# Mutating an antibody Fv against a MoaD/ThiS family protein

The binder covered a surface of short strands, a small helix and neighboring loops on a MoaD/ThiS family protein from Chloroflexota. This surface combined exposed tyrosines, a cluster of basic residues and a few acidic side chains.

Target sequence: MVSVTVEVYGTLRLRTKRKYIYVEIPEVSDRKDLAFALSKVCPDLVGIAINSDATDFNDTYSINLNGLTFLDNDSFRVMSGDSIILLSNQAGG

Starting Fv: VH: QVQLVQSGAEVKKPGASVKVSCKASGYTSSIEKIHWVRQAPGQRLEWMGWIRFKFGGTKYSQKFQGRVTITRDTSASTAYMELSSLRSEDTAVYYCAGESVRGYTGDTLYYWGQGTLVTVSS VL: DIQMTQSPSTLSASVGDRVTITCRASQSISNFLAWYQQKPGKAPKLLIYDATKLQSGVPSRFSGSGSGTEFTLTISSLQPDDFATYYCQQDLDTPETFGQGTKVEIK

Folding the sequences together gives this model.
Amino acid sequence: MVSVTVEVYGTLRLRTKRKYIYVEIPEVSDRKDLAFALSKVCPDLVGIAINSDATDFNDTYSINLNGLTFLDNDSFRVMSGDSIILLSNQAGG
Amino acid sequence: QVQLVQSGAEVKKPGASVKVSCKASGYTSSIEKIHWVRQAPGQRLEWMGWIRFKFGGTKYSQKFQGRVTITRDTSASTAYMELSSLRSEDTAVYYCAGESVRGYTGDTLYYWGQGTLVTVSS
Amino acid sequence: DIQMTQSPSTLSASVGDRVTITCRASQSISNFLAWYQQKPGKAPKLLIYDATKLQSGVPSRFSGSGSGTEFTLTISSLQPDDFATYYCQQDLDTPETFGQGTKVEIK
């Protein structure tokens, strides 16, 4: 388990009252691992960025690792202190 | 604790460029973003943009888009702000400010450089 | 862009007075508001974050209140060290914007 930072924008900031959400995930994770872990520490994302059964992110959102790589359905490796940028596909950035 | 130390005052002519440095020391891994904020004499603080200190992504105020470039050198723990096509209205004190995370400042601007006076005169 | 309006622009007060400074946002910013103190020739100093939370090392005579569009900084009993200019700042959305400032002067 490593600690990563999820950065949120726009409507997600208003709903969560946070700019950054800290979450622990396995060193080798997939999007579902991230969505589940994030739903536990920040339930306010469920029904918005995270689907209502907390199993995955909604397809209206994209997830970027460190500003470098958009995460797809394949597993990915993270290190402690990595950043996850959670972006609305409709609002950008 | 983090300290931000800026480069010294500059005097420039209209049309020139200026590049201000902001060196971070101490527990710099706590810095998510370095912001650049200016204050013209007698005026409010005005946000110019930020850089993600670790990863290099930037965001600029639309007012300064096309004239401002924010960069960093991770090996030197230093951020830079370059403002081009200077006008007399750009005379101000330029600050760098650190947005820290987790257990320091509630995700807001806690660490401030000492400021750099840039004077633009013909 | 989210505009921040402070009142008053200048305030004359005596040591021991209760001082209240207000800040209004042009749209709801929830609790994404910070208060800063600035003295001449110095960088701003963070006092309050998340609208109501006192930064470590800041005297307890400072307090923040409000959410949404209306916010208040209160100094319960003004001290000589408190004569300065105070700024509010929203950090909900870019561009991050500051109020025009409130200068607190000795009466």
């Amino acid at each position: 388990m490593v600690s990563v930072t999820v950065e949120v924008y726009g409507t997600l900031r208003l709903r969560t009252k946070r700019k950054y959400i800290y979450v622990e995930i396995p060193e080798v994770s997939d999007r579902k691992d991230l969505a589940f872990a994030l739903s536990k520490v920040c339930p306010d994302l469920v029904g918005i960025a995270i689907n209502s059964d907390a199993t995955d992110f909604n397809d209206t959102y994209s997830i970027n690792l460190n500003g470098l790589t958009f995460l797809d359905n394949d597993s990915f490796r993270v290190m402690s202190g990595d950043s996850i940028i959670l972006l609305s596909n409709q609002a950008g950035g | 604790q983090v300290q931000l130390v800026q480069s010294g005052a500059e005097v420039k002519k209209p049309g020139a460029s200026v590049k201000v440095s902001c060196k971070a020391s101490g527990y710099t891994s706590s810095i998510e973003k370095i912001h650049w904020v200016r204050q013209a004499p007698g005026q409010r603080l005005e946000w110019m943009g930020w850089i993600r200190f670790k990863f290099g992504g930037t965001k600029y105020s639309q007012k300064f888009q096309g004239r401002v470039t924010i960069t960093r050198d991770t090996s030197a723990s230093t951020a830079y702000m370059e403002l081009s096509s200077l006008r007399s209205e750009d005379t101000a004190v330029y600050y760098c400010a650190g947005e820290s995370v987790r257990g320091y400042t509630g995700d807001t601007l806690y660490y401030w450089g000492q400021g750099t006076l840039v004077t633009v005169s013909s | 862009d989210i505009q921040m309006t402070q009142s008053p622009s200048t305030l004359s007060a005596s040591v021991g007075d209760r001082v209240t400074i207000t800040c209004r946002a042009s749209q709801s910013i929830s609790n994404f508001l910070a208060w800063y103190q600035q003295k001449p020739g110095k960088a701003p100093k963070l006092l309050i974050y998340d609208a109501t939370k006192l930064q470590s090392g800041v005297p307890s005579r400072f307090s923040g209140s409000g959410s949404g569009t209306e916010f208040t900084l209160t100094i319960s009993s003004l001290q000589p060290d408190d004569f300065a200019t105070y700024y509010c700042q929203q950090d909900l959305d870019t561009p991050e914007t500051f109020g025009q400032g409130t200068k607190v002067e000795i009466k």

Every effect reported here rests on how well the interface scored in a predicted structure, so neither structures nor outcomes were measured. HC and LC denote the binder's heavy and light chains, numbered sequentially rather than by an antibody scheme. Each round was compared with the parent sequence, the best design up to that point.

## The HC loops and the target's strands

Round 1 combined HC p.Phe55His with LC p.Ser30Leu and p.Asn31Ser. HC Phe55 had rested on target Asn66, while both LC residues grazed target Lys17. The variant scored far below the parent sequence. HC His55 added a hydrogen bond to target Asp82 and LC Leu30 met target Leu14, but HC hydrogen bonds to target Tyr9 and Tyr22 disappeared, perhaps outweighing those gains.

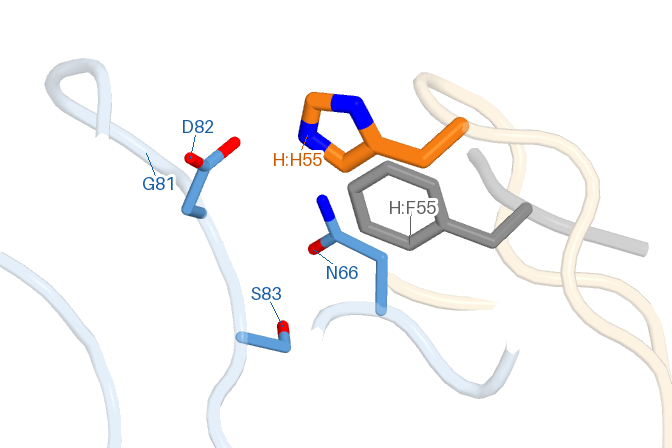
HC p.Phe55His near target Asn66 and Asp82, with the old side chain gray, the new one orange and target residues blue. Only one of the repeated predictions is pictured each time, with dashes for its possible hydrogen bonds; the discussion ignores those that don't recur across predictions.

Round 2 paired HC p.Phe55Leu, at the contact with target Asn66, with HC p.Val101Ser, where valine had lain against target Tyr20 and Tyr22. The score fell far below the parent's. No reliable binding arrangement was predicted, possibly because both mutations reduced the surface available for packing.

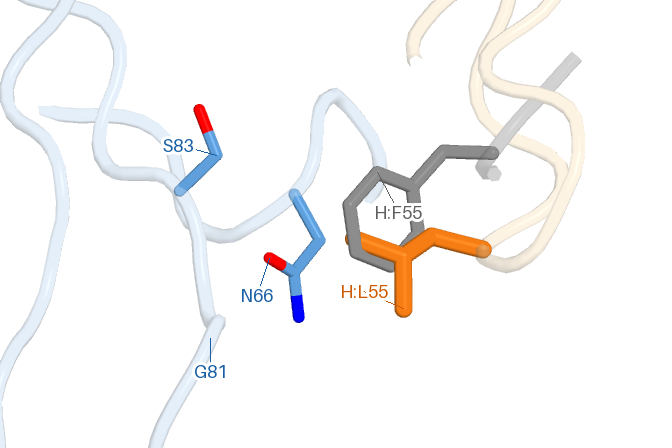
HC p.Phe55Leu near target Asn66, Gly81 and Ser83.

Round 3 introduced HC p.Lys33Tyr, HC p.Arg102Ile and LC p.Phe32Asp. HC Lys33 had bonded to target Glu7 and Tyr20, HC Arg102 had contacted target Tyr22, and LC Phe32 had lain against target Arg13, Lys17, Arg18 and Lys19. This combination also scored far lower. Its placement was uncertain, and with three contact sites altered, no single cause could be assigned.

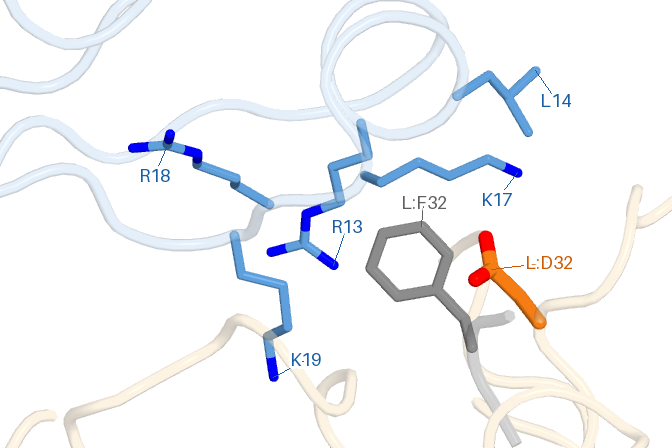
LC p.Phe32Asp beside target Arg13, Lys17, Arg18 and Lys19.

Round 4 made HC p.Lys54Asn, p.Val101Thr and p.Arg102Tyr. The lysine had brushed target Gly81, and the other two had covered target Tyr22. The result came in below the parent sequence. The binder shifted, none of the new residues held a stable contact, and HC Glu99 lost its salt bridge to target Lys19. Uncovering the tyrosine may have loosened this edge.

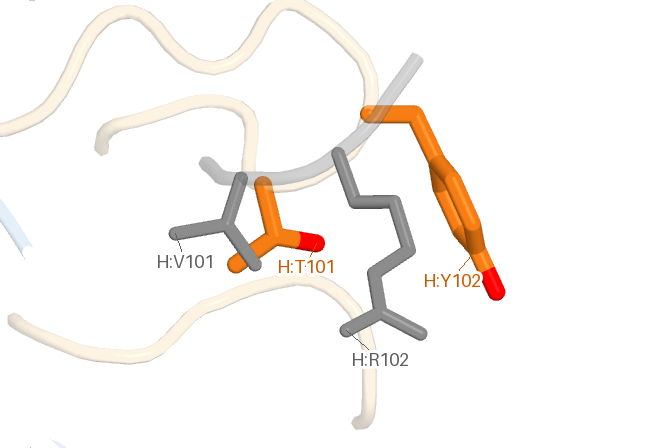
HC p.Arg102Tyr and p.Val101Thr, with the parent superimposed on the variant's pose and no target residue near enough to draw.

## The LC loops and the target's basic patch

Round 5 brought together HC p.Glu32Arg, LC p.Ser30Tyr and LC p.Leu92Val. HC Glu32 had leaned on target Tyr20, LC Ser30 had skimmed target Leu14 and Lys17, and LC Leu92 had contacted target Arg13 and Leu14. The variant scored above the parent sequence and replaced it. HC Arg32 kept the Tyr20 contact and hydrogen-bonded to target Tyr22, while LC Tyr30 packed against Lys17. LC Val92 formed a backbone-to-backbone hydrogen bond with target Gly10, an approach its shorter side chain may have allowed. HC Trp50 also settled against target Tyr9. Any of the three mutations could have driven the gain.

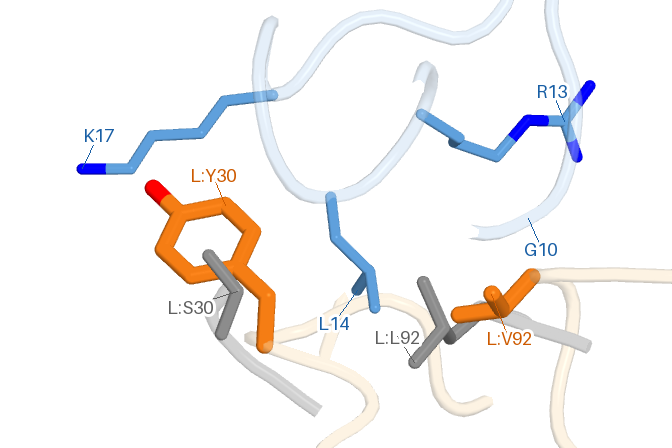
LC p.Leu92Val and p.Ser30Tyr near target Gly10, Arg13, Leu14 and Lys17.

Round 6 tested HC p.Arg52His and LC p.Phe32Tyr. The arginine had formed a salt bridge with target Glu7 and packed on target Asn66 and Ile85, while the phenylalanine lay on the basic patch. The pair scored below the parent. LC Tyr32 added hydrogen bonds to the backbone of target Lys17 and Arg18, but HC His52, shorter and mostly neutral, hardly reached Glu7. The lost salt bridge was a plausible cost.

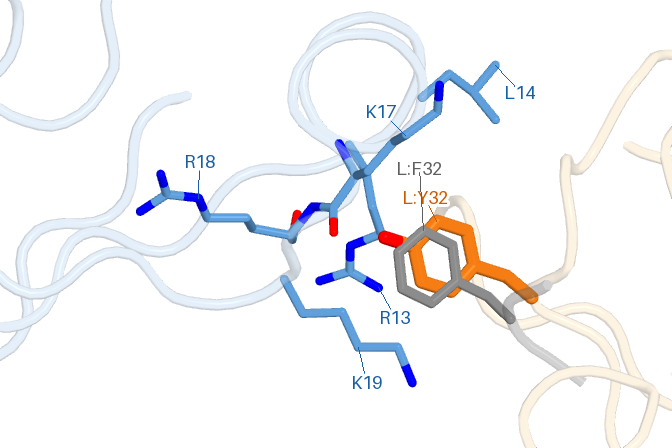
LC p.Phe32Tyr beside target Arg13, Lys17, Arg18 and Lys19.

Round 7 comprised HC p.Arg102Met, LC p.Asp91Tyr and LC p.Val92Ile. HC Arg102 had rested on target Tyr22, LC Asp91 had formed salt bridges with target Arg13 and Lys19, and LC Val92 had contacted target Gly10 and Leu14. The score dropped far below the parent's. LC Ile92 preserved the valine's contacts, but HC Met102 disengaged and LC Tyr91 kept only a backbone hydrogen bond to Arg13. Removing an acid from between two basic residues probably contributed.

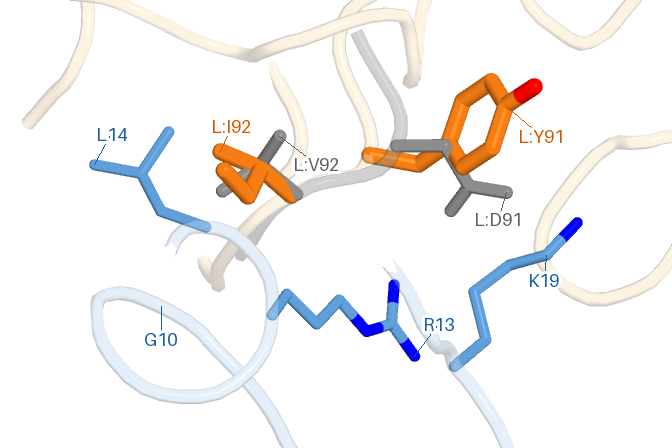
LC p.Val92Ile and p.Asp91Tyr near target Gly10, Arg13, Leu14 and Lys19.

In round 8, LC p.Phe32Tyr returned with LC p.Thr52Ser and p.Val92Tyr. LC Phe32 had covered the basic patch, LC Thr52 had no lasting contact, and LC Val92 had sat against target Gly10. The variant scored far below the parent sequence and could not be placed with confidence. Since LC Tyr32 had been accommodated in round 6, crowding by LC Tyr92 seemed the likelier problem.

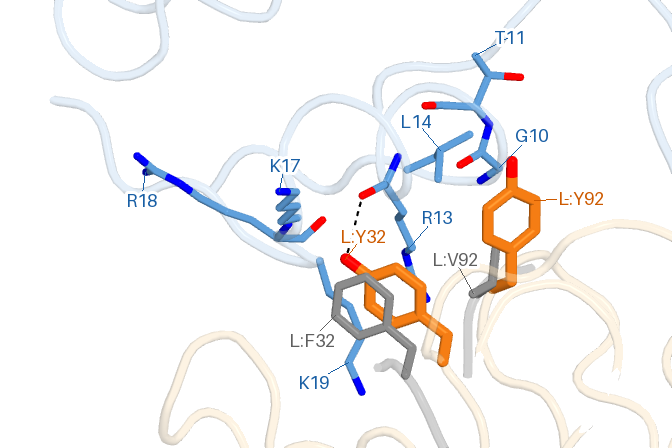
LC p.Phe32Tyr and p.Val92Tyr near target Gly10, Arg13, Leu14 and Lys19.

## The target's tyrosines and Asp82 loop

Round 9 joined HC p.Lys33Phe and p.Phe55Arg with LC p.Ile29Val. HC Lys33 had bonded to target Glu7, Tyr9 and Tyr20, HC Phe55 had packed on target Asn66 and Asp82, and LC Ile29 had brushed target Leu14. Scoring above the parent sequence, this design took its place. HC Phe33 traded the polar bonds for packing on Tyr20, and LC Val29 remained marginal. HC Arg55 kept the Asn66 contact while adding a salt bridge to Asp82 and a hydrogen bond to the target Ser80 backbone. Its length and charge appeared to suit that loop, although its contribution was not isolated.

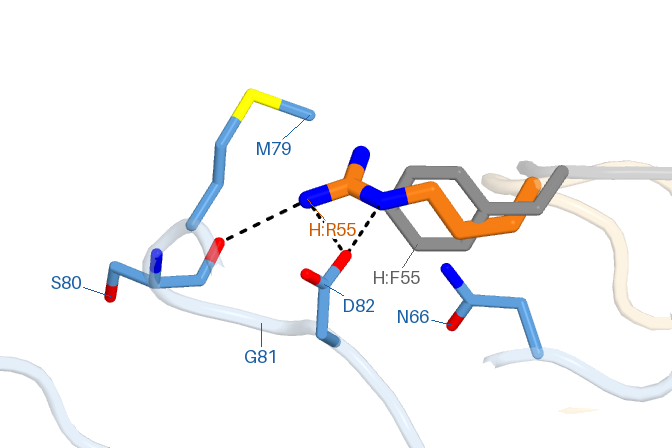
HC p.Phe55Arg near target Asn66, Ser80 and Asp82.

Round 10 applied HC p.Arg32Glu and p.Phe33Met. Both old residues had packed on target Tyr20, and the arginine had also bonded to target Tyr22. The outcome was a score far below the parent's. Both replacements merely grazed Tyr20, and HC Asp107 lost its hold on target Lys19 and Tyr20, suggesting that the original pair had anchored this strand.

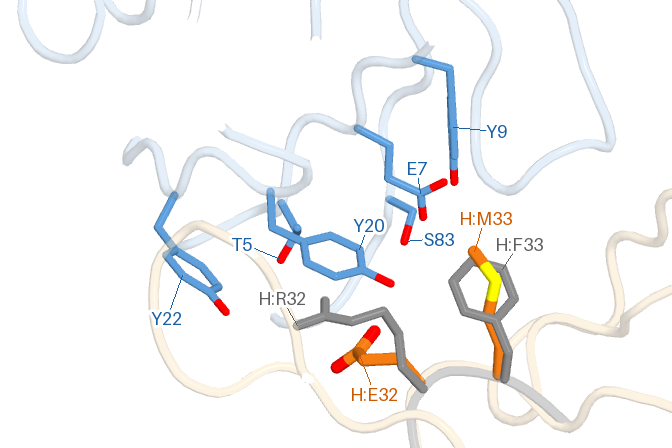
HC p.Phe33Met and p.Arg32Glu near target Glu7, Tyr9, Tyr20 and Tyr22.

Round 11 combined HC p.Glu99Lys, HC p.Asp107Glu and LC p.Val92Trp. HC Glu99 had hydrogen-bonded to target Tyr20, HC Asp107 had contacted target Lys19 and Tyr20, and LC Val92 had bonded to the target Gly10 backbone. These mutations scored far lower and left the binder's position unresolved. Charge reversal near Lys19 and a bulky indole near Gly10 were both possible causes.

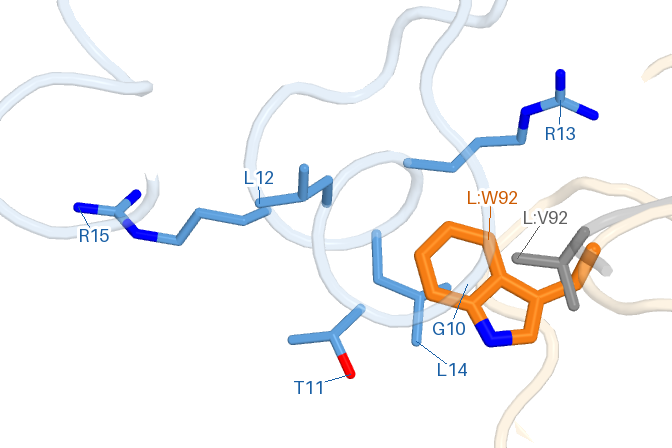
LC p.Val92Trp near target Gly10, Arg13 and Leu14, with the variant superimposed on the parent's pose.

Round 12 restored three starting residues through HC p.Arg32Glu, HC p.Arg55Phe and LC p.Tyr30Ser. The outgoing side chains had engaged target Tyr20 and Tyr22, the Asp82 loop, and Lys17, respectively. The variant landed far below the parent sequence. HC Glu32 made no stable contact, HC Phe55 retained only target Asn66, and LC Ser30 made only glancing contacts, consistent with the three replaced residues mattering as a group.

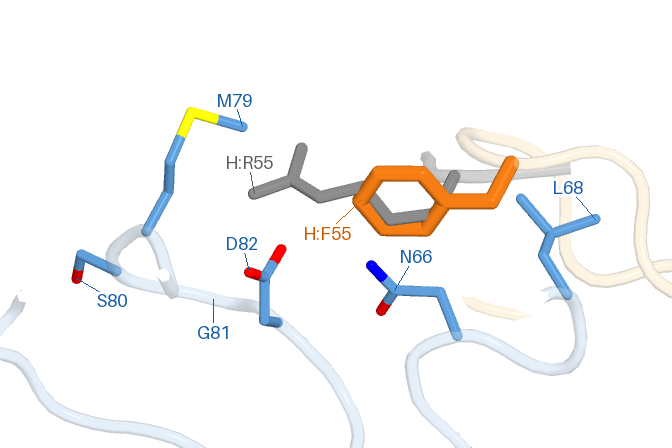
HC p.Arg55Phe near target Asn66, Ser80 and Asp82.

Round 13 introduced HC p.Trp50Phe, HC p.Arg55Asn and LC p.Ser28Lys. The tryptophan had covered target Tyr9, the arginine had reached target Asn66, Ser80 and Asp82, and the serine had skimmed target Leu14. Together they scored far below the parent. HC Phe50 scarcely met Tyr9, HC Asn55 engaged only Asn66, and LC Lys28 stayed peripheral. Both HC replacements seemed too small to preserve the earlier contacts.

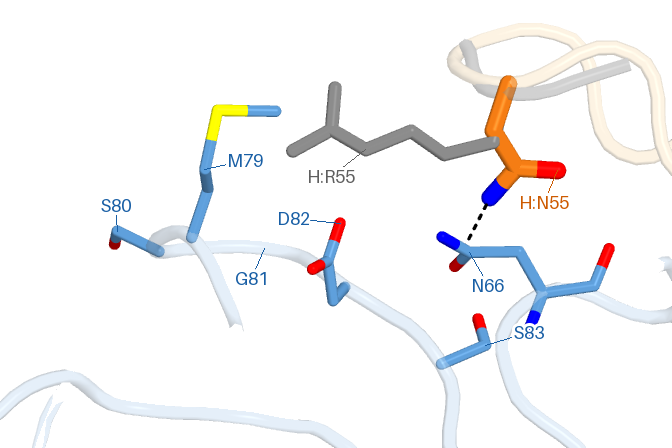
HC p.Arg55Asn near target Asn66, Ser80 and Asp82.

Round 14 paired HC p.Arg55Leu, at the salt bridge to target Asp82, with LC p.Ser28Thr, at the faint contact with target Leu14. The score was again far below the parent's. The binder moved, and neither new residue stayed in contact. Because the LC change was conservative and peripheral, losing the arginine was the more likely cause.

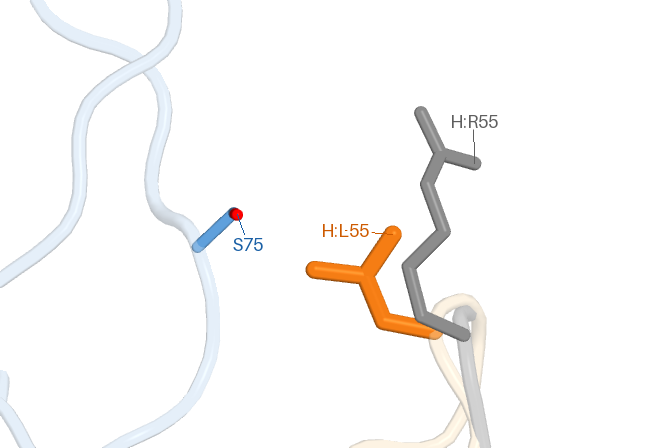
HC p.Arg55Leu with target Ser75, the parent superimposed on the variant's pose.

## The rim and the LC contact surface

Round 15 made HC p.Thr58Asn, HC p.Thr108Asp and LC p.Asp93Gln. The threonines had brushed target Gly67 and Lys19, respectively, and the aspartate had rested on target Gly10. The design scored far below the parent sequence. No dependable complex was predicted, and these modest contacts did not explain so large a drop.

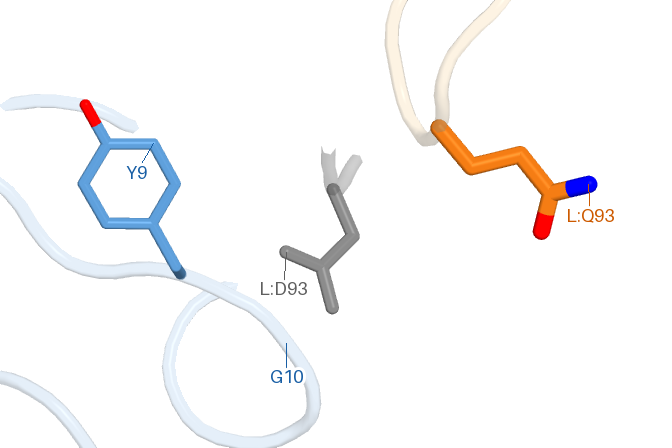
LC p.Asp93Gln near target Tyr9 and Gly10.

Round 16 tested HC p.Gly103Ser and LC p.Glu96Leu, where neither old residue had held a stable target contact. The pair scored above the parent sequence and was carried forward. The new residues also stayed clear of the target, but LC Asp50 gained a salt bridge to target Lys19 and LC Asp91 packed against the same lysine. The effect was presumably indirect, perhaps through a stiffer HC loop or altered packing between the chains.

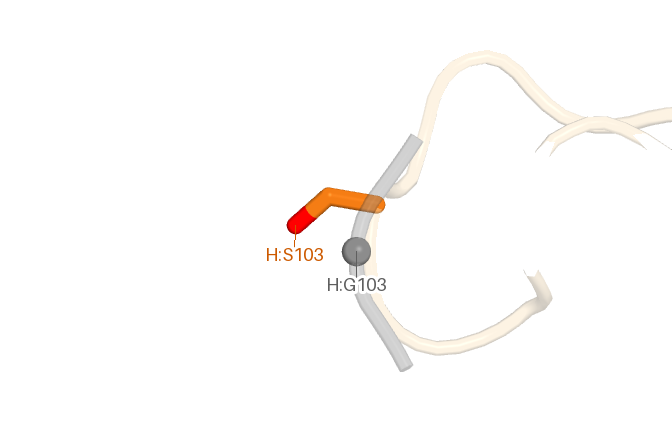
HC p.Gly103Ser, with no target residue near enough to draw.

Round 17 combined HC p.Arg32Gln with LC p.Val29Ile and p.Phe32Asn. HC Arg32 had engaged target Tyr20 and Tyr22, LC Val29 had grazed target Leu14, and LC Phe32 had covered the basic patch. The variant scored far below the parent, with no trustworthy placement. As in round 3, a small polar residue had replaced the LC ring, which may have cost packing against the long basic side chains.

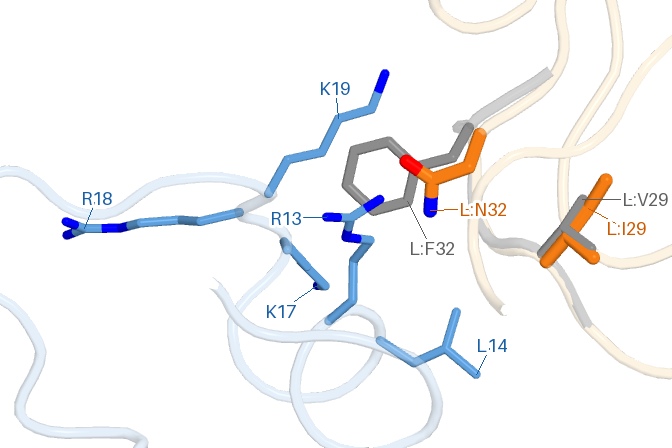
LC p.Phe32Asn and p.Val29Ile near target Arg13, Leu14, Lys17 and Lys19, with the variant superimposed on the parent's pose.

## The interface as a whole

The best design came from round 16 and scored far above the starting Fv, with a confidently predicted interface. It carried HC p.Glu32Arg, p.Lys33Phe, p.Phe55Arg and p.Gly103Ser, and LC p.Ile29Val, p.Ser30Tyr, p.Leu92Val and p.Glu96Leu.

Final Fv: VH: QVQLVQSGAEVKKPGASVKVSCKASGYTSSIRFIHWVRQAPGQRLEWMGWIRFKRGGTKYSQKFQGRVTITRDTSASTAYMELSSLRSEDTAVYYCAGESVRSYTGDTLYYWGQGTLVTVSS VL: DIQMTQSPSTLSASVGDRVTITCRASQSVYNFLAWYQQKPGKAPKLLIYDATKLQSGVPSRFSGSGSGTEFTLTISSLQPDDFATYYCQQDVDTPLTFGQGTKVEIK

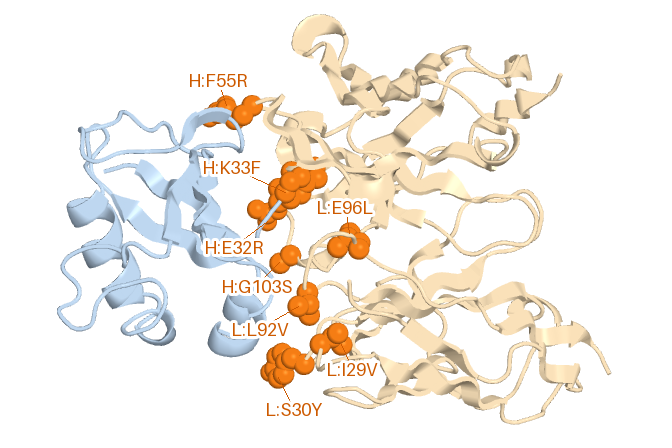
The final complex, with the target pale blue, the binder pale orange and side chains differing from the start as orange spheres.

On the HC side, the predictions favored long, positive side chains opposite the target's acids: HC Arg52 for target Glu7, and HC Arg55 for target Asp82 and the nearby backbone. The target's tyrosines were best matched by broad packing surfaces, with HC Trp50 on Tyr9, HC Phe33 on Tyr20, and HC Arg32 spanning Tyr20 and Tyr22. HC Glu99 and Asp107 supported the same Tyr20 strand.

At the basic patch, the predictions favored rings and acids together. LC Tyr30 and Phe32 lay against the long side chains, LC Asp50 and Asp91 paired with target Lys19, and compact LC Val92 allowed backbone contact with target Gly10.

Because every round changed several residues, the warnings remained inferences. The predictions argued against shortening or neutralizing the HC arginines at 32, 52 and 55, replacing HC Val101 or Arg102, removing acids near target Lys19, putting a small polar residue at LC 32, or placing a large aromatic at LC 92.